Scientist: An arginine sits in a leucine-rich loop on our target, a peptidase A2 domain-containing protein from Cyanophyceae. Facing it is a two-helix minibinder of 63 residues.

The target is: MGEVRVTVKLINATDEKLINRGLLNPNLLRVYETQALVDTGATHAVIPMNIVQLLGLKISGQQIAEFADSRQEVVGLTSSVIIQIEGLDTIQTALVTGSEVLIGQTVLEDLNLLVDCRGERLTLNSKTS

The starting binder is: DEIKERIQAKLQAILDILNDEIDEVYEEIENGSDEELEKNNKILAILISLQKKTFKAYEALSQ

Computed backbone of the complex, before any changes:
């Protein structure tokens, strides 16, 4: 089997900041929960445009992205998004492309998660402190 | 399904309008006076509610 999928919660980091400043009601925090594909061949997280728009993430920049099938395209980068996996949070920018959410190396490294290919899941690397 | 695709195109047009209006209200919240803050949050709650429902309807037609 090859695919590892995890439930992720995507949160607009700007909304959290505005809530903390008392400018935005907490119930307006923009959140999207989905199953994401873990792709150890990808450096950056990927979020499809329709989800970027739903979360209200801004796109600021362009980057050439190369995917596993050797396809290249010019894609945007999001403003800060909080990616939550199993109660762990990381703040990332993501590439805007594709039709599903992908989790890459920057998320795995920041959350100190290991890919268990046999179990088709993520596990916490308990050696970090 | 031609009917499904036609409805999805209309839902996308509604999402585009809602996204633009939501952005406008966020600018007012970030740059505006405290006097309008409660009103703008109430407006934003309505727009985000409509956006989420429209998005869900779009997704439901895709299945």

How do they meet?

Colleague: The structures and outcomes may be plausible, but all are computed rather than measured. That arginine is R30. On binder helix 1, Y26 hydrogen-bonds to it and to target D15 while resting against target L18 and L24. Binder I29 and L37 cover target L23. Along helix 2, N41 hydrogen-bonds to the target's loop backbone, I48 lies against target R30, and F55 meets target Y32, N50 and L54.

Scientist: The first trial gives the binder A13V, E24A and L50A. What happens?

Colleague: Computed binding is essentially unchanged. None of these positions keeps a steady contact with the target before or after mutation, which probably explains their tolerance. The starting design remains the running best.

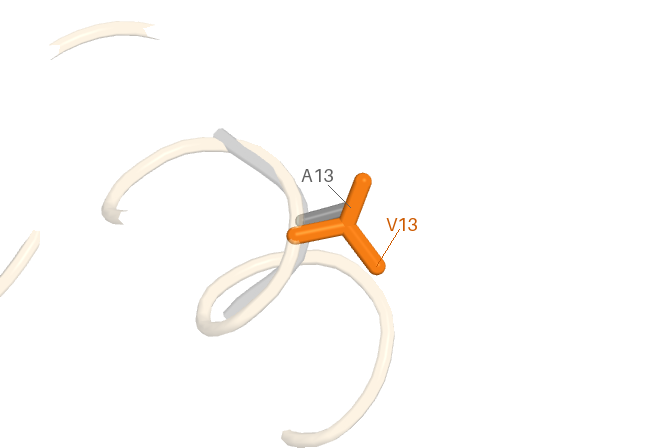
A13V, with the old binder laid onto the new pose and no target residue near enough to draw; close-ups show old side chains in gray, new ones in orange and target residues in blue. Dashes in these pictures mark polar contacts in a single prediction; some don't hold up in repeat predictions, and the text doesn't count them.

Scientist: What about Y26F and K42E?

Colleague: The pair is expected to help, and both mutations enter the running best. Without the hydroxyl, F26 gives up its hydrogen bonds but still lies against target D15, L18, L24 and R30, so those bonds appear dispensable. Binder position 42, on helix 2, has no lasting contact either way. The contacts alone don't explain the gain.

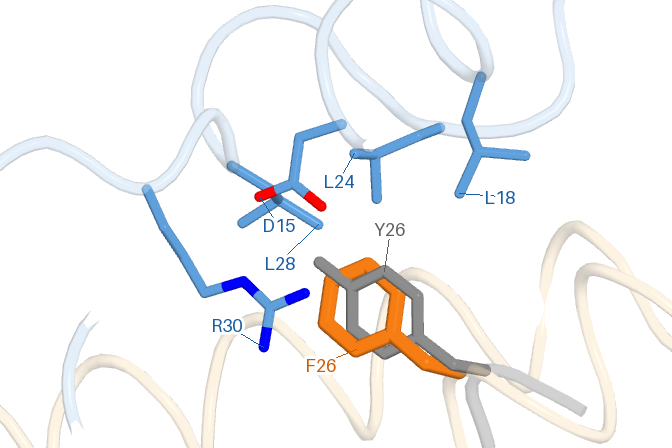
Y26F beside target D15, L18, L24, L28 and R30.

Scientist: And F26Y, I29V and Q51K?

Colleague: Computed binding goes down sharply. Binder Y26 regains a hydrogen bond to target D15, and the smaller V29 still reaches target L23. On helix 2, K51 adds hydrogen bonds to the backbone of target Q53 and L54, but binder I48 comes off target R30. Poorer packing may outweigh the new bonds, though no single mutation can be blamed.

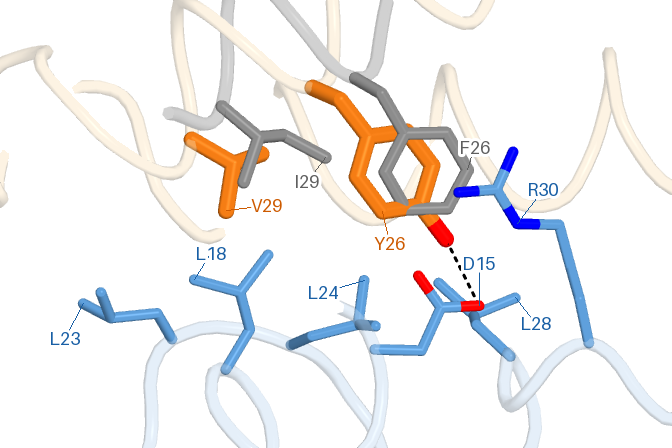
F26Y and I29V with target D15, L18, L23, L24 and R30.

Scientist: How do L37A and F55R fare?

Colleague: They underperform badly in silico. Alanine hardly reaches target L23, and arginine keeps target L54 but loses Y32, which the phenyl ring used to meet. Binder F26, I48 and Q51 also lose their packing against target L18, R30 and L54, respectively. Removing hydrophobic support at both ends of helix 2 may loosen the whole interface.

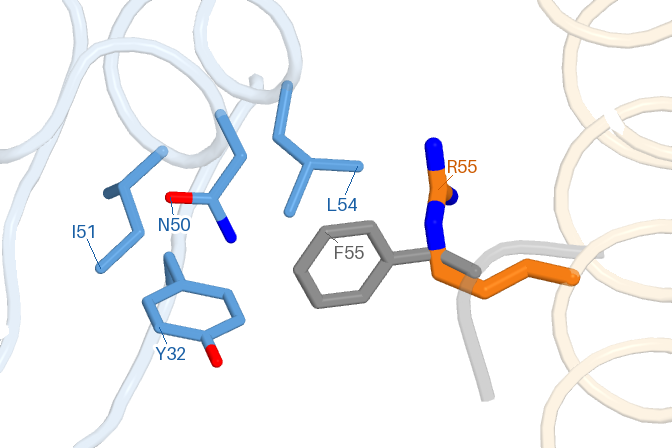
F55R near target Y32, N50, I51 and L54.

Scientist: What do I29L, L37F and I48V do?

Colleague: They are computed to be strongly unfavorable. Binder F37 still covers target L23, but binder L29 only grazes that leucine and its neighbor L24. V48, one carbon smaller than isoleucine, loses target R30. All three stay hydrophobic, so shape and reach seem to matter too.

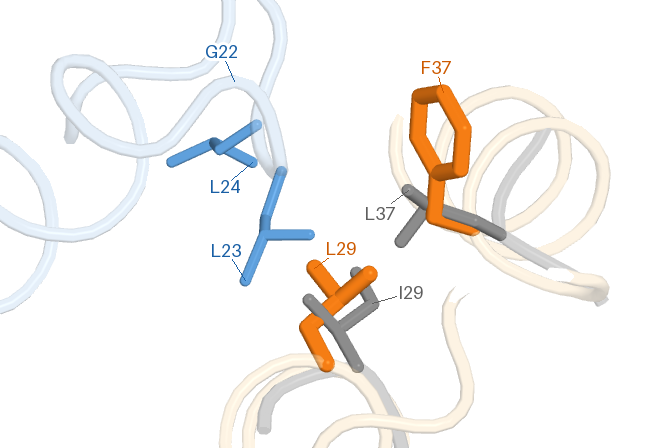
L37F and I29L around target G22, L23 and L24.

Scientist: Suppose the trial is L37T, F55M and E59W?

Colleague: That is expected to hurt a great deal. Threonine retains the contact with target L23 and methionine that with target L54, but the ring contact with target Y32 disappears. Binder E59 had brushed that tyrosine, whereas W59 finds no steady partner. Binder I48 again leaves target R30.

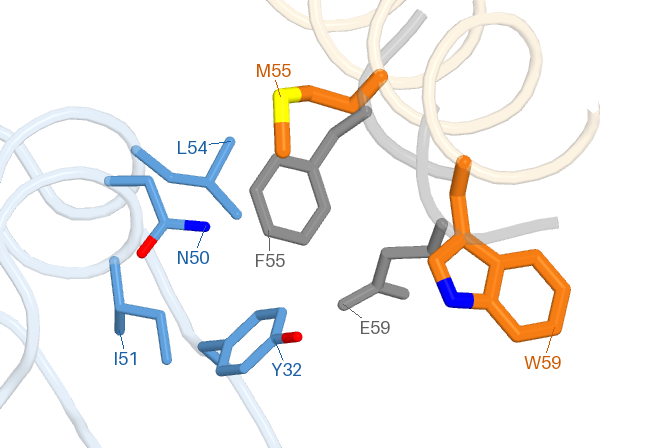
F55M and E59W with target Y32, N50, I51 and L54.

Scientist: What follows from N19M, F26E and N41Q?

Colleague: Computed binding goes far down, and the pose shifts. Binder E26 forms salt bridges with target R30 and K58 but sits near the likewise negative target D15. The longer Q41 touches target L23 without asparagine's backbone hydrogen bonds, and M19 on helix 1 meets target G56. New polar contacts appear elsewhere, but packing is lost at target L18, L23 and L28, apparently a poor exchange.

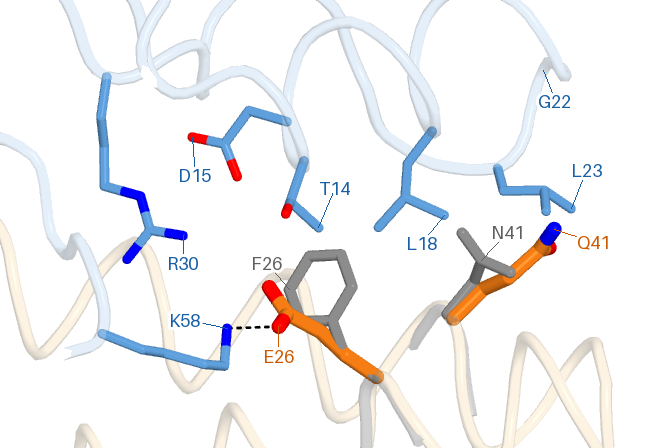
F26E and N41Q, with the old binder laid onto the new pose, near target D15, L18, L23, R30 and K58.

Scientist: And E30D with F55L?

Colleague: This variant underperforms the running best by a wide margin in silico. Binder D30 keeps target L18 and gains a salt bridge to target R21. Binder L55 holds target L54 but loses Y32, just as arginine and methionine did. Spanning both may take an aromatic ring, although each replacement comes with other mutations.

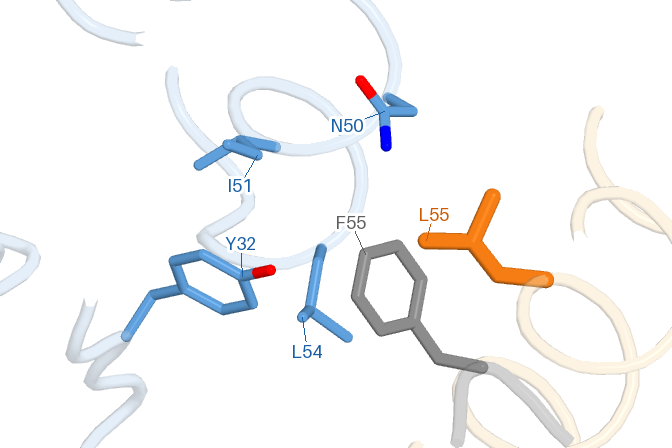
F55L beside target Y32, N50, I51 and L54.

Scientist: What about three tyrosines, F26Y, L37Y and L44Y?

Colleague: Together they are computed to be unfavorable. Binder Y26 hydrogen-bonds to target D15 and touches T14, but no longer lies against target L24 and R30. Binder Y44 now engages those two, as well as its old partner, target L28, so the rings may compete for space. Binder Y37 keeps target L23, while binder N41 loses its packing against target N25.

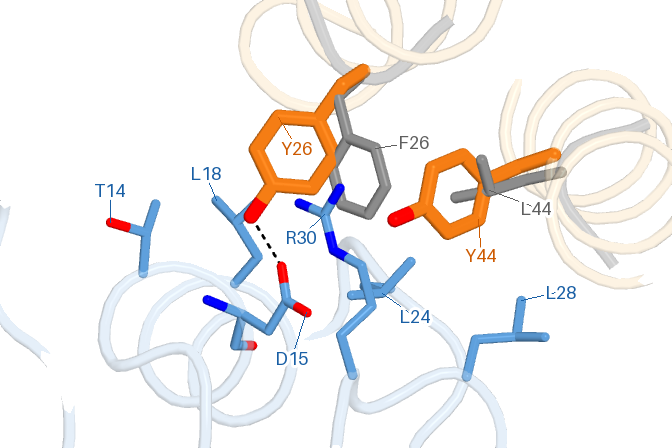
F26Y and L44Y among target T14, D15, L18, L24, L28 and R30.

Scientist: How does a trial of I29Q, N41V and A45W turn out?

Colleague: It is expected to hurt severely. No reliable pose emerges, so I can only reason from the old contacts. Glutamine puts a polar group beside target L23, and valine lacks the amide that bonded to the backbone of target L23 and N25. Tryptophan might crowd target L28, which alanine only skimmed.

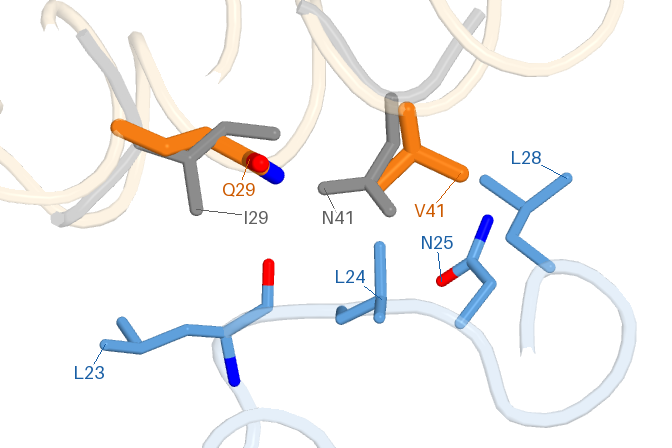
N41V and I29Q, with the variant laid onto the earlier design's pose, near target L23, L24, N25 and L28.

Scientist: And E5R with E42K?

Colleague: Computed binding holds level, and the running best stays. Neither position engages the target steadily with either charge. Since restoring binder K42 has no evident cost here, Y26F looks the likelier source of the earlier gain, though it isn't isolated.

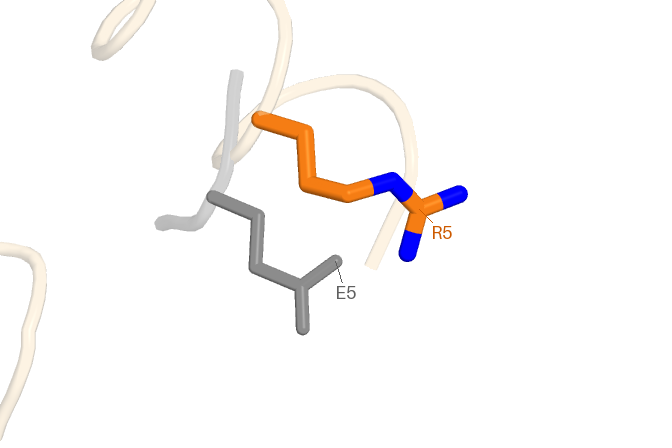
E5R, with no target residue close enough to draw.

Scientist: What comes of F26N, I48H and E59I?

Colleague: The set is computed to be highly unfavorable. Binder N26 hydrogen-bonds to target D15 and keeps L18, but loses target L24 and R30. Binder H48 retains target R30 and bonds to the backbone of target L28, while binder I59 scarcely reaches target N50. Binder Q12 also gains bonds to target Q53. These additions may be too little to replace the ring's broad coverage.

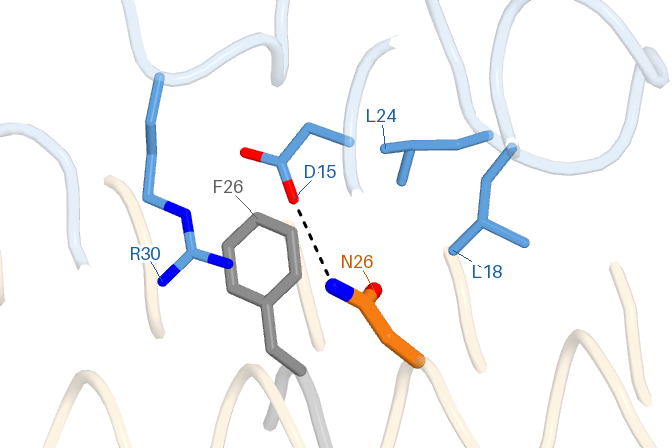
F26N with target D15, L18, L24 and R30.

Scientist: How about F26T, L37R and A45D?

Colleague: Computed binding goes down. The small threonine only brushes target L18 and R30. Binder R37 still lies against target L23, binder D45 settles against target L28, and binder E30 gains a salt bridge to target R21. The missing ring is again a plausible cause.

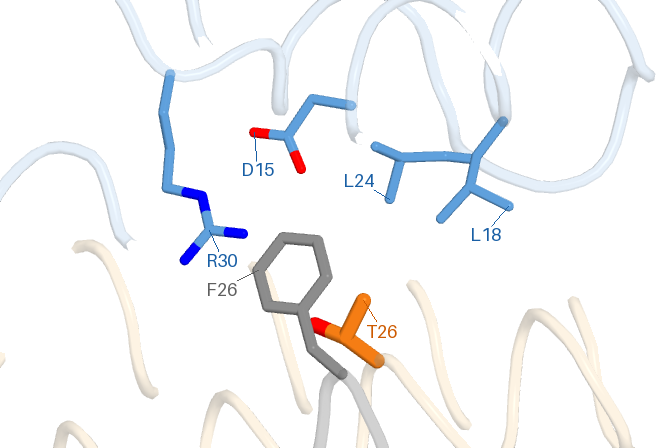
F26T near target D15, L18, L24 and R30.

Scientist: What do Q12S, Q51N and K52R do?

Colleague: They outperform the running best in silico, and all three are carried forward. Binder positions 12 and 52 had no steady contacts; now S12 hydrogen-bonds to target Q53, and R52 to the backbone of target L29. Binder N51 trades packing against target L54 for a bond to its backbone. Binder L15, D16 and N19 also gather around target Q53, although binder F26 slips off target D15 and binder L44 eases away from target L28. The shorter side chains may let this end sit closer, but the credit belongs to the group.

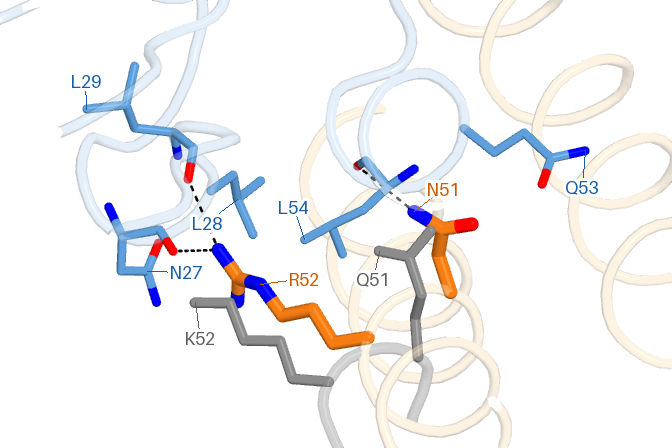
Q51N and K52R with target N27, L28, L29, Q53 and L54.

Scientist: And E38D with L44A?

Colleague: They are computed to be about neutral, so neither is kept. On helix 2, position 38 has no steady partner, and L44 was by now only grazing target L24 and L28, so alanine probably sacrifices little. Contacts gained elsewhere, including binder A45 against target L28, bring no net benefit.

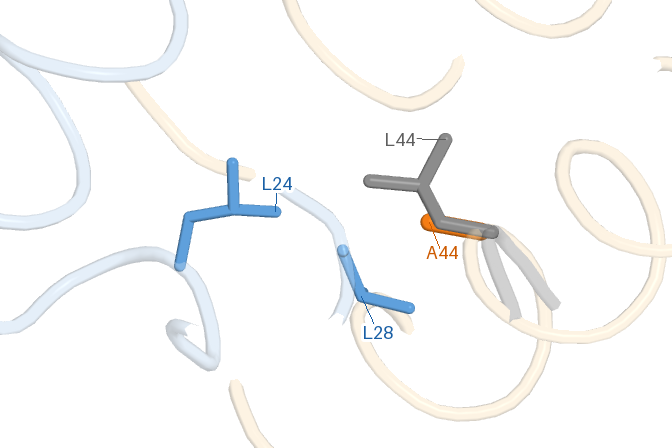
L44A beside target L24 and L28.

Scientist: What about E24K, F26Y and A45G?

Colleague: The variant roughly matches the running best in silico and doesn't replace it. Binder Y26 restores hydrogen bonds to target D15 and R30 while keeping the ring's packing. Binder K24 has no steady contact, and G45 skims target L28 as alanine did. Tyrosine therefore seems acceptable in this setting.

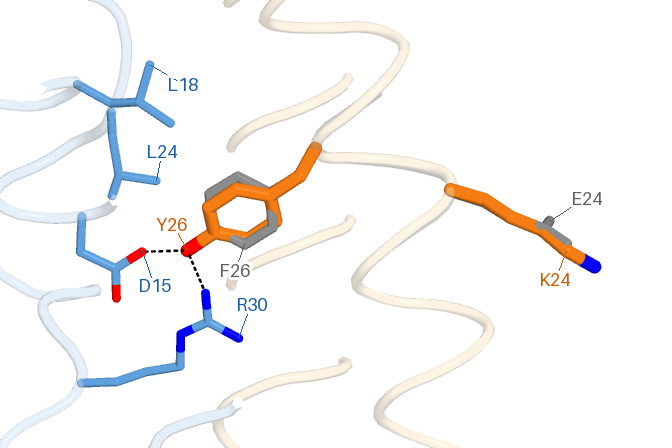
F26Y and E24K with target D15, L18, L24 and R30.

Scientist: Which design is best overall?

Colleague: The one carrying Q12S, Y26F, K42E, Q51N and K52R. It outperforms the start in silico, and its interface is predicted with confidence.

Its sequence is: DEIKERIQAKLSAILDILNDEIDEVFEEIENGSDEELEKNNEILAILISLNRKTFKAYEALSQ

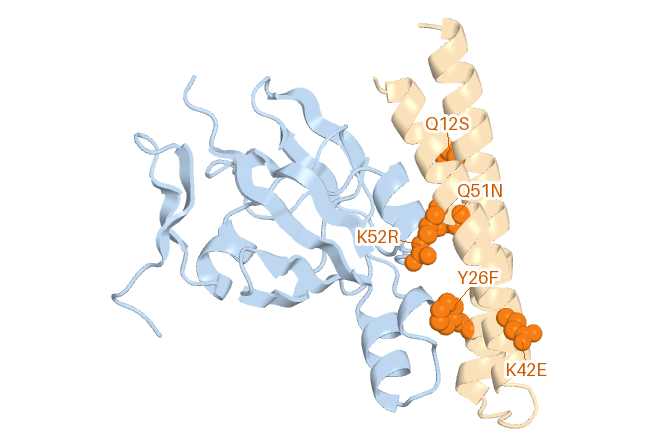
The whole final complex, with the target pale blue, the binder pale orange and side chains that differ from the start as orange spheres.

Scientist: So what does this target want from a binder?

Colleague: The predictions favor two aromatic anchors, with the caution that mutations always come in groups. Binder position 26 suits phenylalanine, or in some settings tyrosine, across target L18, L24 and R30. Position 55 suits phenylalanine spanning target Y32 and L54. Supporting these, the favored designs keep binder I29 and L37 on target L23, and binder I48 against target R30.

They also favor well-placed polar groups: binder N41, N51 and R52 bonding to the target's backbone, and binder S12, D16 and N19 around target Q53. Binder positions without steady contacts, such as 5, 13, 24, 38 and 42, appear tolerant.

The predictions argue against removing either ring, putting a negative charge beside target D15, or giving up hydrophobic fit for an extra hydrogen bond or salt bridge.